# A nanobody interface with a Veillonella DUF4276 family protein

The starting design was a 126-residue nanobody that sat against a largely helical surface of its target, a DUF4276 family protein from Veillonella. All structures and outcomes were computed rather than measured, with each mutation's effect inferred from the modelled interface. Residues are numbered sequentially along each chain, without an antibody scheme.

Target sequence: MVPLLPPLKDNKKIYIICEGSEEYDYLNQLKLLNVWSDVYDITLRDAKGNGNLYPIYQNVYQKGNYDLVVIVCDTEKKPHEQFNDICCKVNSLHACELASQHVVMFTNPCTMQVILLHWDTSVRLQTPSKRRSATYIEKYTGIQDYSAKESQRTQLVSNITKESYRTMMNGAKQLGMDEALINSTNLHVFFAQLEQPDTNWIDEINKLIES

Starting design: EVQLVESGGGLVQPGGSLRLSCAASGRTLSKYTMAWYRQAPGKGRELVAGIYTKGHAYYADSVKGRFTISRDNAKNTLYLQMNSLRPEDTAVYYCVAAERTLGLLQLLASEGFDYWGQGTLVTVSS

Predicted starting complex, target first:
């Protein structure tokens, strides 16, 4: 009897552009934990700043080597001028006023709001200030005077587990979904799709943004 | 306050057709993201079809070619035309709306919607 071979999968290639090193290290840790389906081949890029997000997006998207290109960024302080500019440019590139709703992942005020949910689902950041985050980080991880130095970022994400990821996913459902409101994110709904072996949602996004 | 009321459900034989309606009261729906979800007994809620402000439509693979979502702004009503019905289409069907633009990921996660209808039962059986 011949053993049943697993079905051949046409893996989807996803390119994720992170605003900075904290987002990159966080997403890289989730990838290493294998919390997402193996049908996705995920490439991460550290844009090294908000101003590089759109230029990288445009370049990578136009080369056509990936099935999906996504931006992950913070909304920062009101009036969210830089975030809104990125969304407008993405919409203009696709000639589709809704394109950014499909490919720009946000957290208001910043990605640390999602990261902290790994340990405390009731935490709500009032500002993107690193000082406030440092207090929570010390409480949950013991890391002193967190300032996003490389060794501290490595230590921070090493405290994340598959179990804490599930805690974060459940906690993020209690946040808002409006990029204009503090304590809002769409990042967890993107992660939820990455958990699914059905990749059709990528083809559907591409139909919607290629109008 | 917006209220969504579904109608048009019922019992139909396999291969039959139904047209679901979702009447909105309170506000005009023309600028809303709207969708139809369904939930079969003992199963999770799933996205059936969504319509965006520019009339772009999304359909789940299980219903493509058989179901059509549409919106009549003059009547403030969302429709789901269901053709070639199958027993696996048996479910309670829910109309939903959000006051802002939602992306496909929010639709697939059934998150970000402000208003939910009460549901209308569709039974496809001999």
């Amino acid at each position: 009897m011949v053993p049943l071979l697993p079905p051949l999968k046409d893996n989807k290639k996803i390119y994720i552009i992170c605003e900075g090193s904290e987002e990159y290290d966080y997403l890289n840790q989730l990838k290493l934990l294998n919390v997402w389906s193996d049908v996705y081949d995920i490439t991460l890029r550290d844009a090294k700043g908000n101003g590089n997000l759109y230029p990288i997006y445009q370049n990578v998207y136009q080369k056509g080597n990936y099935d999906l290109v996504v931006i992950v960024c913070d909304t920062e302080k009101k009036p969210h001028e830089q975030f809104n500019d990125i969304c407008c440019k993405v919409n203009s590139l696709h000639a589709c006023e809704l394109a950014s709703q499909h490919v720009v992942m946000f957290t208001n005020p910043c990605t640390m709001q999602v990261i902290l949910l790994h340990w405390d689902t009731s935490v709500r950041l009032q500002t993107p200030s690193k000082r406030r985050s440092a207090t929570y980080i010390e409480k949950y991880t013991g890391i002193q005077d967190y300032s996003a130095k490389e060794s501290q970022r490595t230590q921070l994400v090493s405290n994340i587990t598959k179990e804490s990821y599930r805690t974060m996913m459940n906690g993020a459902k209690q946040l808002g979904m409006d990029e204009a409101l503090i304590n809002s994110t769409n990042l967890h709904v993107f992660f939820a799709q990455l958990e699914q072996p059905d990749t059709n949602w990528i083809d559907e996004i591409n139909k919607l943004i290629e109008s | 306050e917006v209220q969504l009321v579904e109608s048009g459900g019922g019992l139909v034989q396999p291969g039959g057709s139904l047209r679901l309606s979702c009447a909105a009261s309170g506000r005009t729906l023309s600028k809303y993201t709207m969708a139809w979800y369904r939930q079969a007994p003992g199963k999770g809620r799933e996205l059936v079809a969504g319509i965006y402000t520019k009339g772009h439509a999304y359909y789940a693979d299980s219903v493509k070619g058989r179901f059509t979502i549409s919106r009549d702004n003059a009547k403030n009503t969302l429709y789901l035309q269901m053709n070639s019905l199958r027993p696996e289409d048996t479910a309670v069907y829910y109309c939903v709306a959000a006051e802002r633009t939602l992306g496909l990921l929010q639709l697939l996660a059934s998150e970000g919607f402000d208003y939910w209808g009460q549901g209308t039962l569709v039974t496809v059986s001999s």

In the binder's CDR3, L104 lay against target E204, I205 and L208 and made a backbone hydrogen bond to H102. Binder L105 nestled among target M105, V189, F190, Q193, W201 and I205, while the following residues reached target M177 and H188. CDR2 contributed Y52, Y58 and a salt bridge from K54 to target E97. From the framework, D61 hydrogen-bonded to target N200 and K64 paired with target E204.

Each variant was made from, and compared with, the best design so far, called the parent.

## CDR2 and the target's C-terminus

The first variant changed H to K at position 56, where the histidine had no consistent partner on the target. Predicted binding was greatly improved, and this design became the parent. The lysine lay against target L208 and hydrogen-bonded to the backbone of L208 and E210. Its long, flexible side chain probably carried a positive charge to carbonyls at the helix end that histidine could not reach.

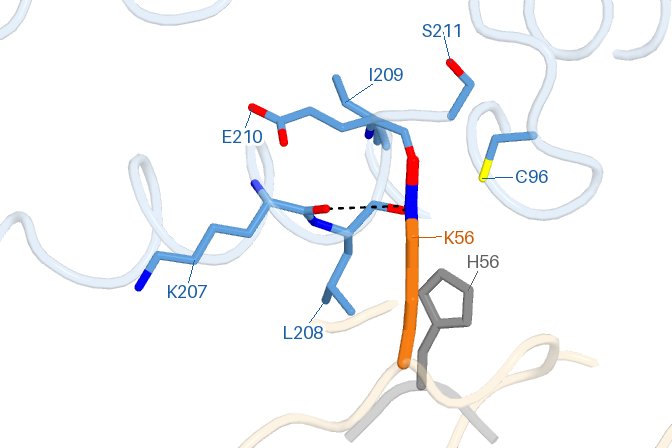
H to K at position 56, with the old side chain gray, the new one orange, and target C96, K207, L208, I209, E210 and S211 blue. Throughout, dashed lines are the polar contacts of just the one model drawn; the description keeps to bonds found in a majority of the models.

## CDR3 and the hydrophobic surface

G to A at position 112 added a methyl group to a residue that only grazed target M177. The mutation reduced predicted binding and was dropped. Alanine rested on M177, and binder Q106 and E111 gained contacts, but binder L105 lost target V189. The loop may need glycine's small size or backbone freedom to seat that leucine.

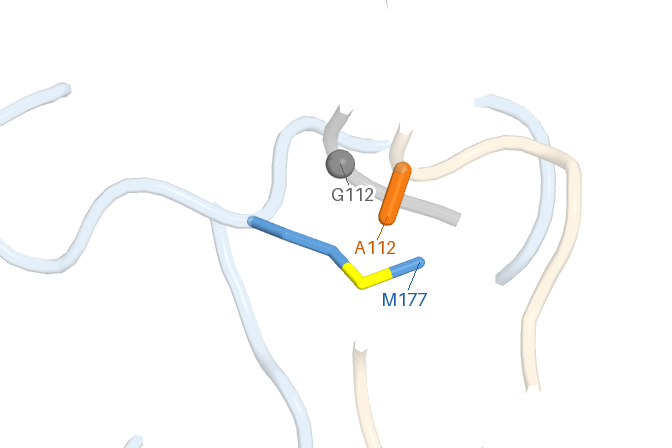
G to A at position 112, beside target M177.

The next variant combined A to W at position 109 with G to L at position 112. The alanine had touched target V189, and the glycine had skimmed M177. Predicted binding was sharply reduced, and neither mutation was kept. The binder could not be placed reliably, so crowding by the larger side chains is only a guess, and their effects cannot be separated.

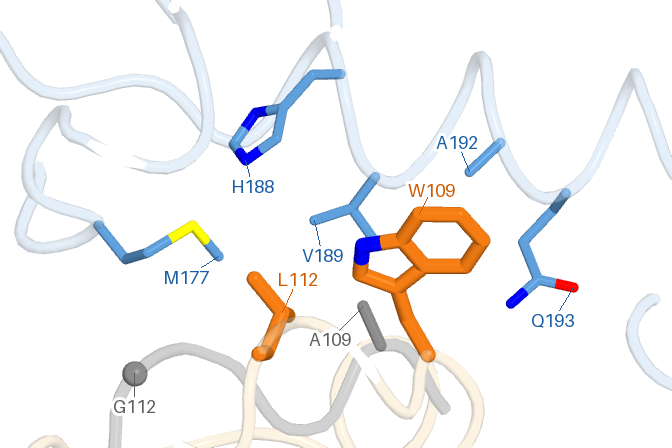
A to W at position 109 and G to L at position 112, with target M177, H188, V189, A192 and Q193.

L to F at position 108 replaced a side chain that leaned on target Q193. With predicted binding greatly reduced, the parent was retained. The ring reached target W201 as well as Q193, and other contacts appeared, but binder Y52 lost target L98 and binder K56 lost its hydrogen bond to L208. Accommodating the ring may have shifted the nanobody at the expense of CDR2.

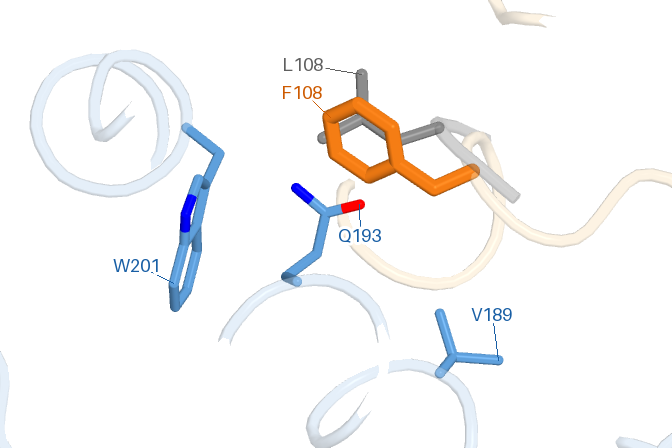
L to F at position 108, near target V189, Q193 and W201.

L to I at position 104 altered the residue that bonded to target H102 and lay against E204, I205 and L208. Predicted binding was strongly reduced, so leucine stayed. Isoleucine preserved the backbone bond and touched H102, I205 and L208, but no longer E204. Since the residues are isomers, shape was the likely cause, with branching next to the backbone fitting poorly here.

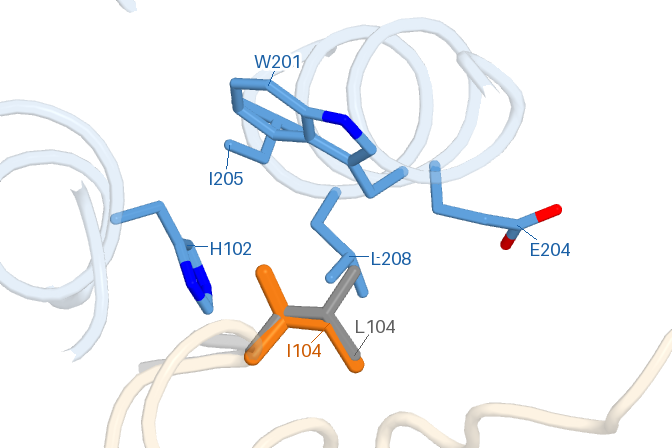
L to I at position 104, among target H102, W201, E204, I205 and L208.

Binder Q106 rested on target M177 before the mutation of Q to L at position 106. This variant showed much reduced predicted binding and was set aside. Leucine touched target M177 and N186, and binder G103 and A109 gained contacts, while binder T101 lost target Q101 and binder L105 lost Q193. A branched, nonpolar side chain may have rearranged the loop unfavorably.

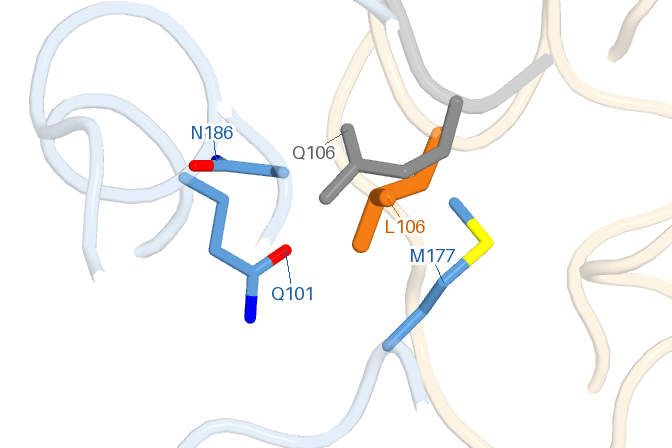
Q to L at position 106, with target Q101, M177 and N186.

Q to M at position 106 replaced the same contact with target M177 using an unbranched side chain. Predicted binding was reduced, though less severely, and glutamine remained. Methionine also reached M177 and N186, but binder L105 lost target V189 and binder E111 lost its hydrogen bond to H188. Both replacements suggest that glutamine's polar end helped keep the loop in position.

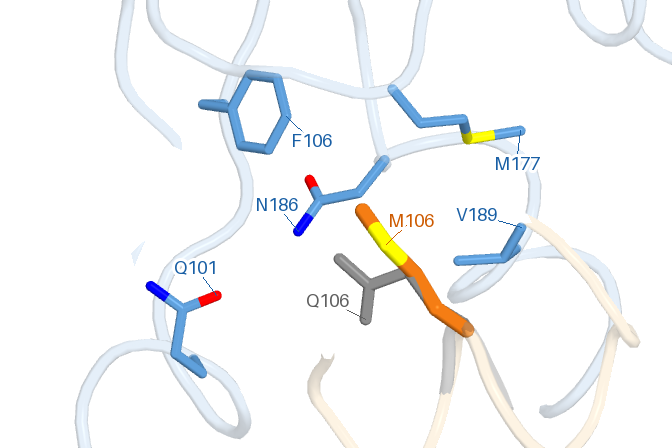
Q to M at position 106, with target Q101, F106, M177, N186 and V189.

## The loops around target E97 and L98

K to D at position 54 was paired with T to A at position 101. In this parent the lysine no longer held a steady target contact, while the threonine touched target L98 and Q101. Together they improved predicted binding, and both were carried forward. Aspartate lay against target E97 and L98, alanine kept Q101, and binder Y52 lost L98. These contacts do not readily explain the gain, especially with aspartate beside a glutamate, and neither mutation can be credited alone.

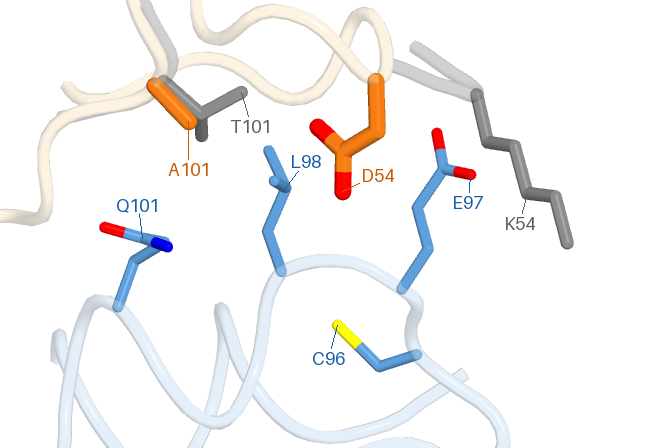
K to D at position 54 and T to A at position 101, with target C96, E97, L98 and Q101.

Another pair joined T to H at position 53 with L to V at position 104. The threonine had only brushed target L98, whereas the leucine spanned E204, I205 and L208. The result was reduced predicted binding, and the pair was discarded. Histidine settled against L98, and valine kept the backbone bond to H102 but lost E204. That loss echoed the isoleucine variant, although histidine may also have contributed.

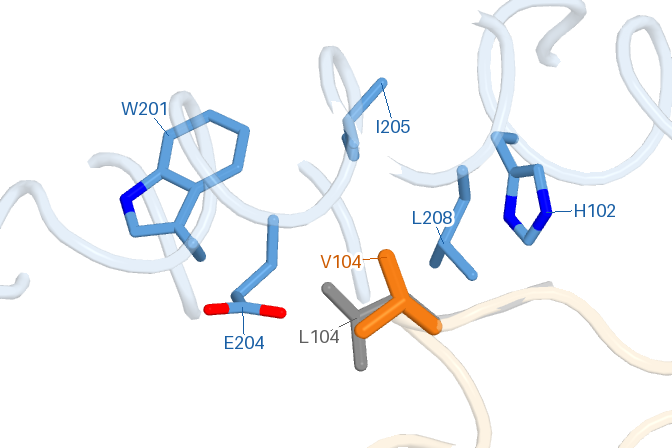
L to V at position 104, among target H102, W201, E204, I205 and L208.

D to V at position 54 removed the charge lying against target E97 and L98. Predicted binding was essentially unchanged, and the parent kept its aspartate. Valine had the same neighbors, while binder A101 picked up target L98. A negative charge therefore seemed unnecessary at this position.

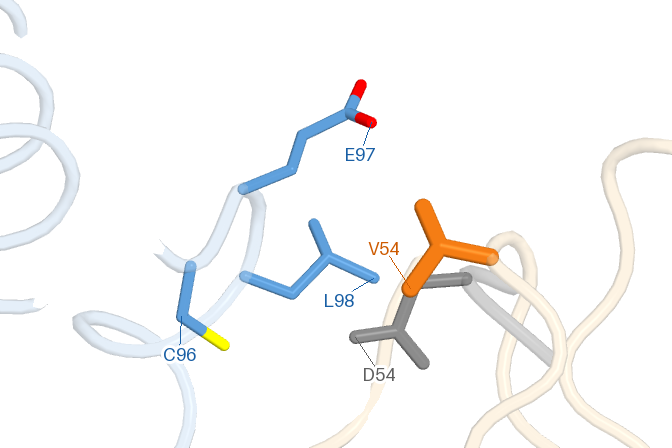
D to V at position 54, beside target C96, E97 and L98.

In CDR1, K to T at position 31 changed a residue without any persistent target contact. It made no appreciable difference to predicted binding and was not adopted. Threonine likewise found no partner, presumably because the position lay outside the interface.

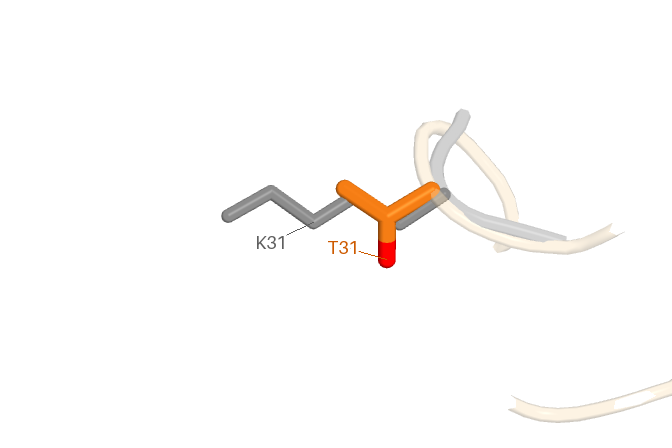
K to T at position 31, with no target residue close enough to be drawn.

T to S at position 53 removed a methyl group from a side chain in marginal contact with target L98. Predicted binding stayed about level, leaving the parent in place. Serine touched L98 just as lightly, and binder Y52 regained its contact there. The methyl group apparently mattered little.

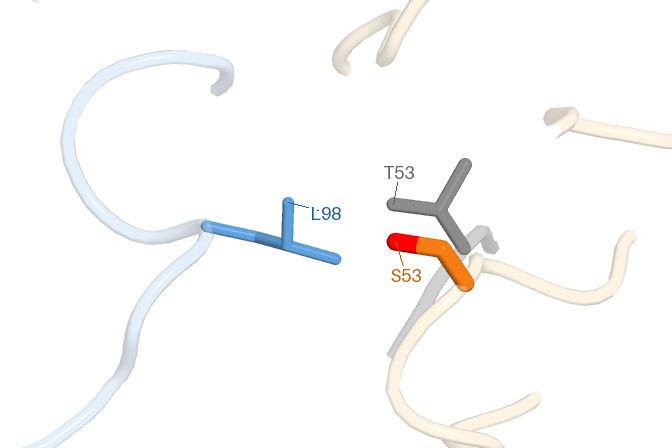
T to S at position 53, beside target L98.

## The surface around target H102 and L208

K to N at position 56 came with L to T at position 104. The lysine had bonded to the backbone of target L208 and E210, and the leucine had covered E204, I205 and L208. Predicted binding was reduced, and neither mutation was retained. Asparagine still touched L208 but lacked the hydrogen bonds. Threonine added a hydrogen bond to target H102 while giving up E204 and L208. Either shortened side chain could account for the decline.

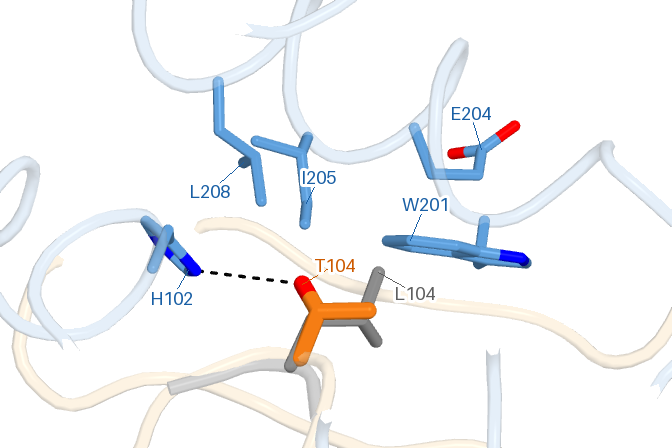
L to T at position 104, among target H102, W201, E204, I205 and L208.

G to S at position 103 gave a side chain to a residue that lightly met target Q101 and H102. This reduced predicted binding, so glycine was kept. Serine pressed against H102, and binder D61 came near the similarly charged target D198. That repulsion, or lost flexibility just before binder L104, may have outweighed the added contact.

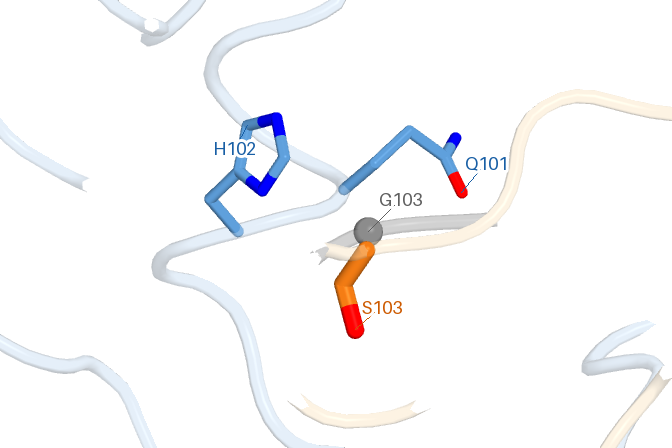
G to S at position 103, beside target Q101 and H102.

Y to F at position 52 removed the hydroxyl from a ring resting on target H102 and L208. Predicted binding was improved, and the variant became the parent. Phenylalanine had the same partners, so the contacts alone offer no explanation. Possibly the hydroxyl had been partly shielded from water without a compensating hydrogen bond.

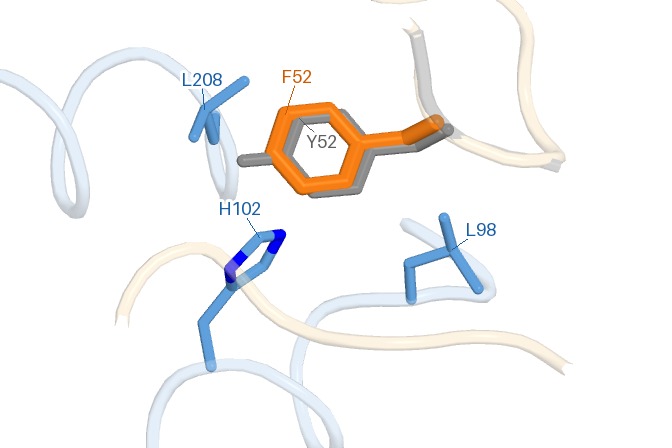
Y to F at position 52, with target L98, H102 and L208.

L to P at position 104 replaced the leucine that lay along target E204, I205 and L208 and bonded through its backbone to H102. Predicted binding was drastically reduced, and the mutation was rejected. No dependable arrangement of the complex emerged. Proline lacks a backbone amide hydrogen and restricts loop geometry, so it may have disrupted both bonding and packing.

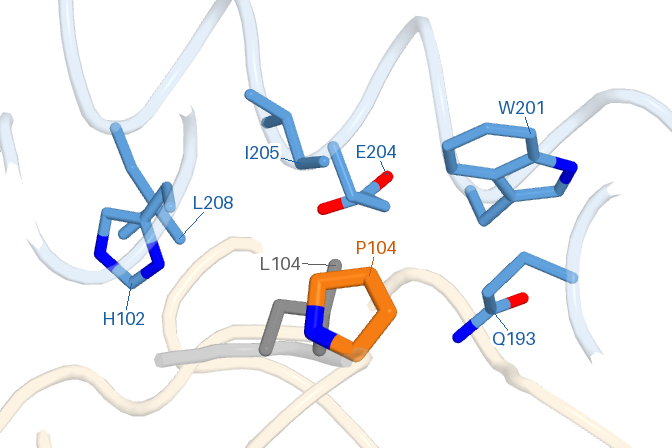
L to P at position 104, with target H102, Q193, W201, E204, I205 and L208.

F to N at position 52 exchanged the ring on target H102 and L208 for a small polar amide. The exchange reduced predicted binding, and phenylalanine stayed. Asparagine touched target L98 instead, as did binder A101. It was probably too short and polar to bridge H102 and L208 as either aromatic residue had.

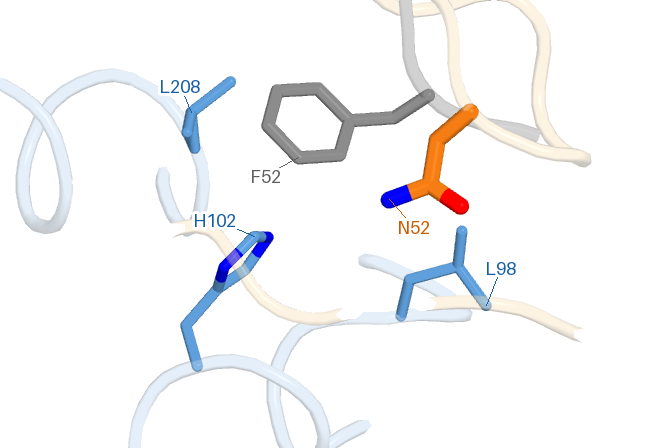
F to N at position 52, with target L98, H102 and L208.

## The interface as a whole

The best design carried Y to F at position 52, K to D at position 54, H to K at position 56 and T to A at position 101. Its interface was modelled with confidence, and its predicted binding was greatly improved over the start.

Final design: EVQLVESGGGLVQPGGSLRLSCAASGRTLSKYTMAWYRQAPGKGRELVAGIFTDGKAYYADSVKGRFTISRDNAKNTLYLQMNSLRPEDTAVYYCVAAERALGLLQLLASEGFDYWGQGTLVTVSS

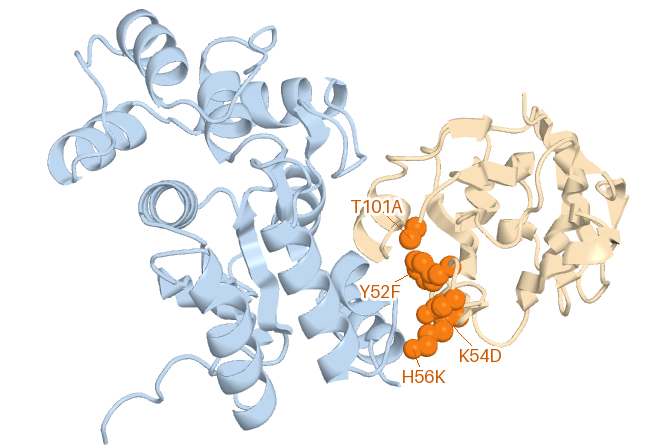
The final complex, with the target pale blue, the binder pale orange and side chains that differ from the start as orange spheres.

The predictions favor a hydrophobic CDR3 core, with binder L104 against target I205 and L208, and binder L105 against the patch around F190 and W201. Every variant replacing L104 fared worse, whereas the role of L105 is inferred from contacts alone. Around this core they favor keeping binder G103, Q106, L108 and G112. Binder D61, K64, R100 and E111 supplied polar contacts with target N200, E204, D178 and H188, respectively, but were never varied.

In CDR2, the predictions favor a long, positive hydrogen-bond donor at position 56 to reach the target's C-terminal backbone, and a nonpolar aromatic ring at position 52. Positions 31, 53 and 54 tolerated the single mutations tried. What they disfavor is a small polar residue at 52, proline or branching near the backbone at 104, nonpolar replacements at 106, and extra bulk in CDR3, where a new local contact often came with the loss of another elsewhere.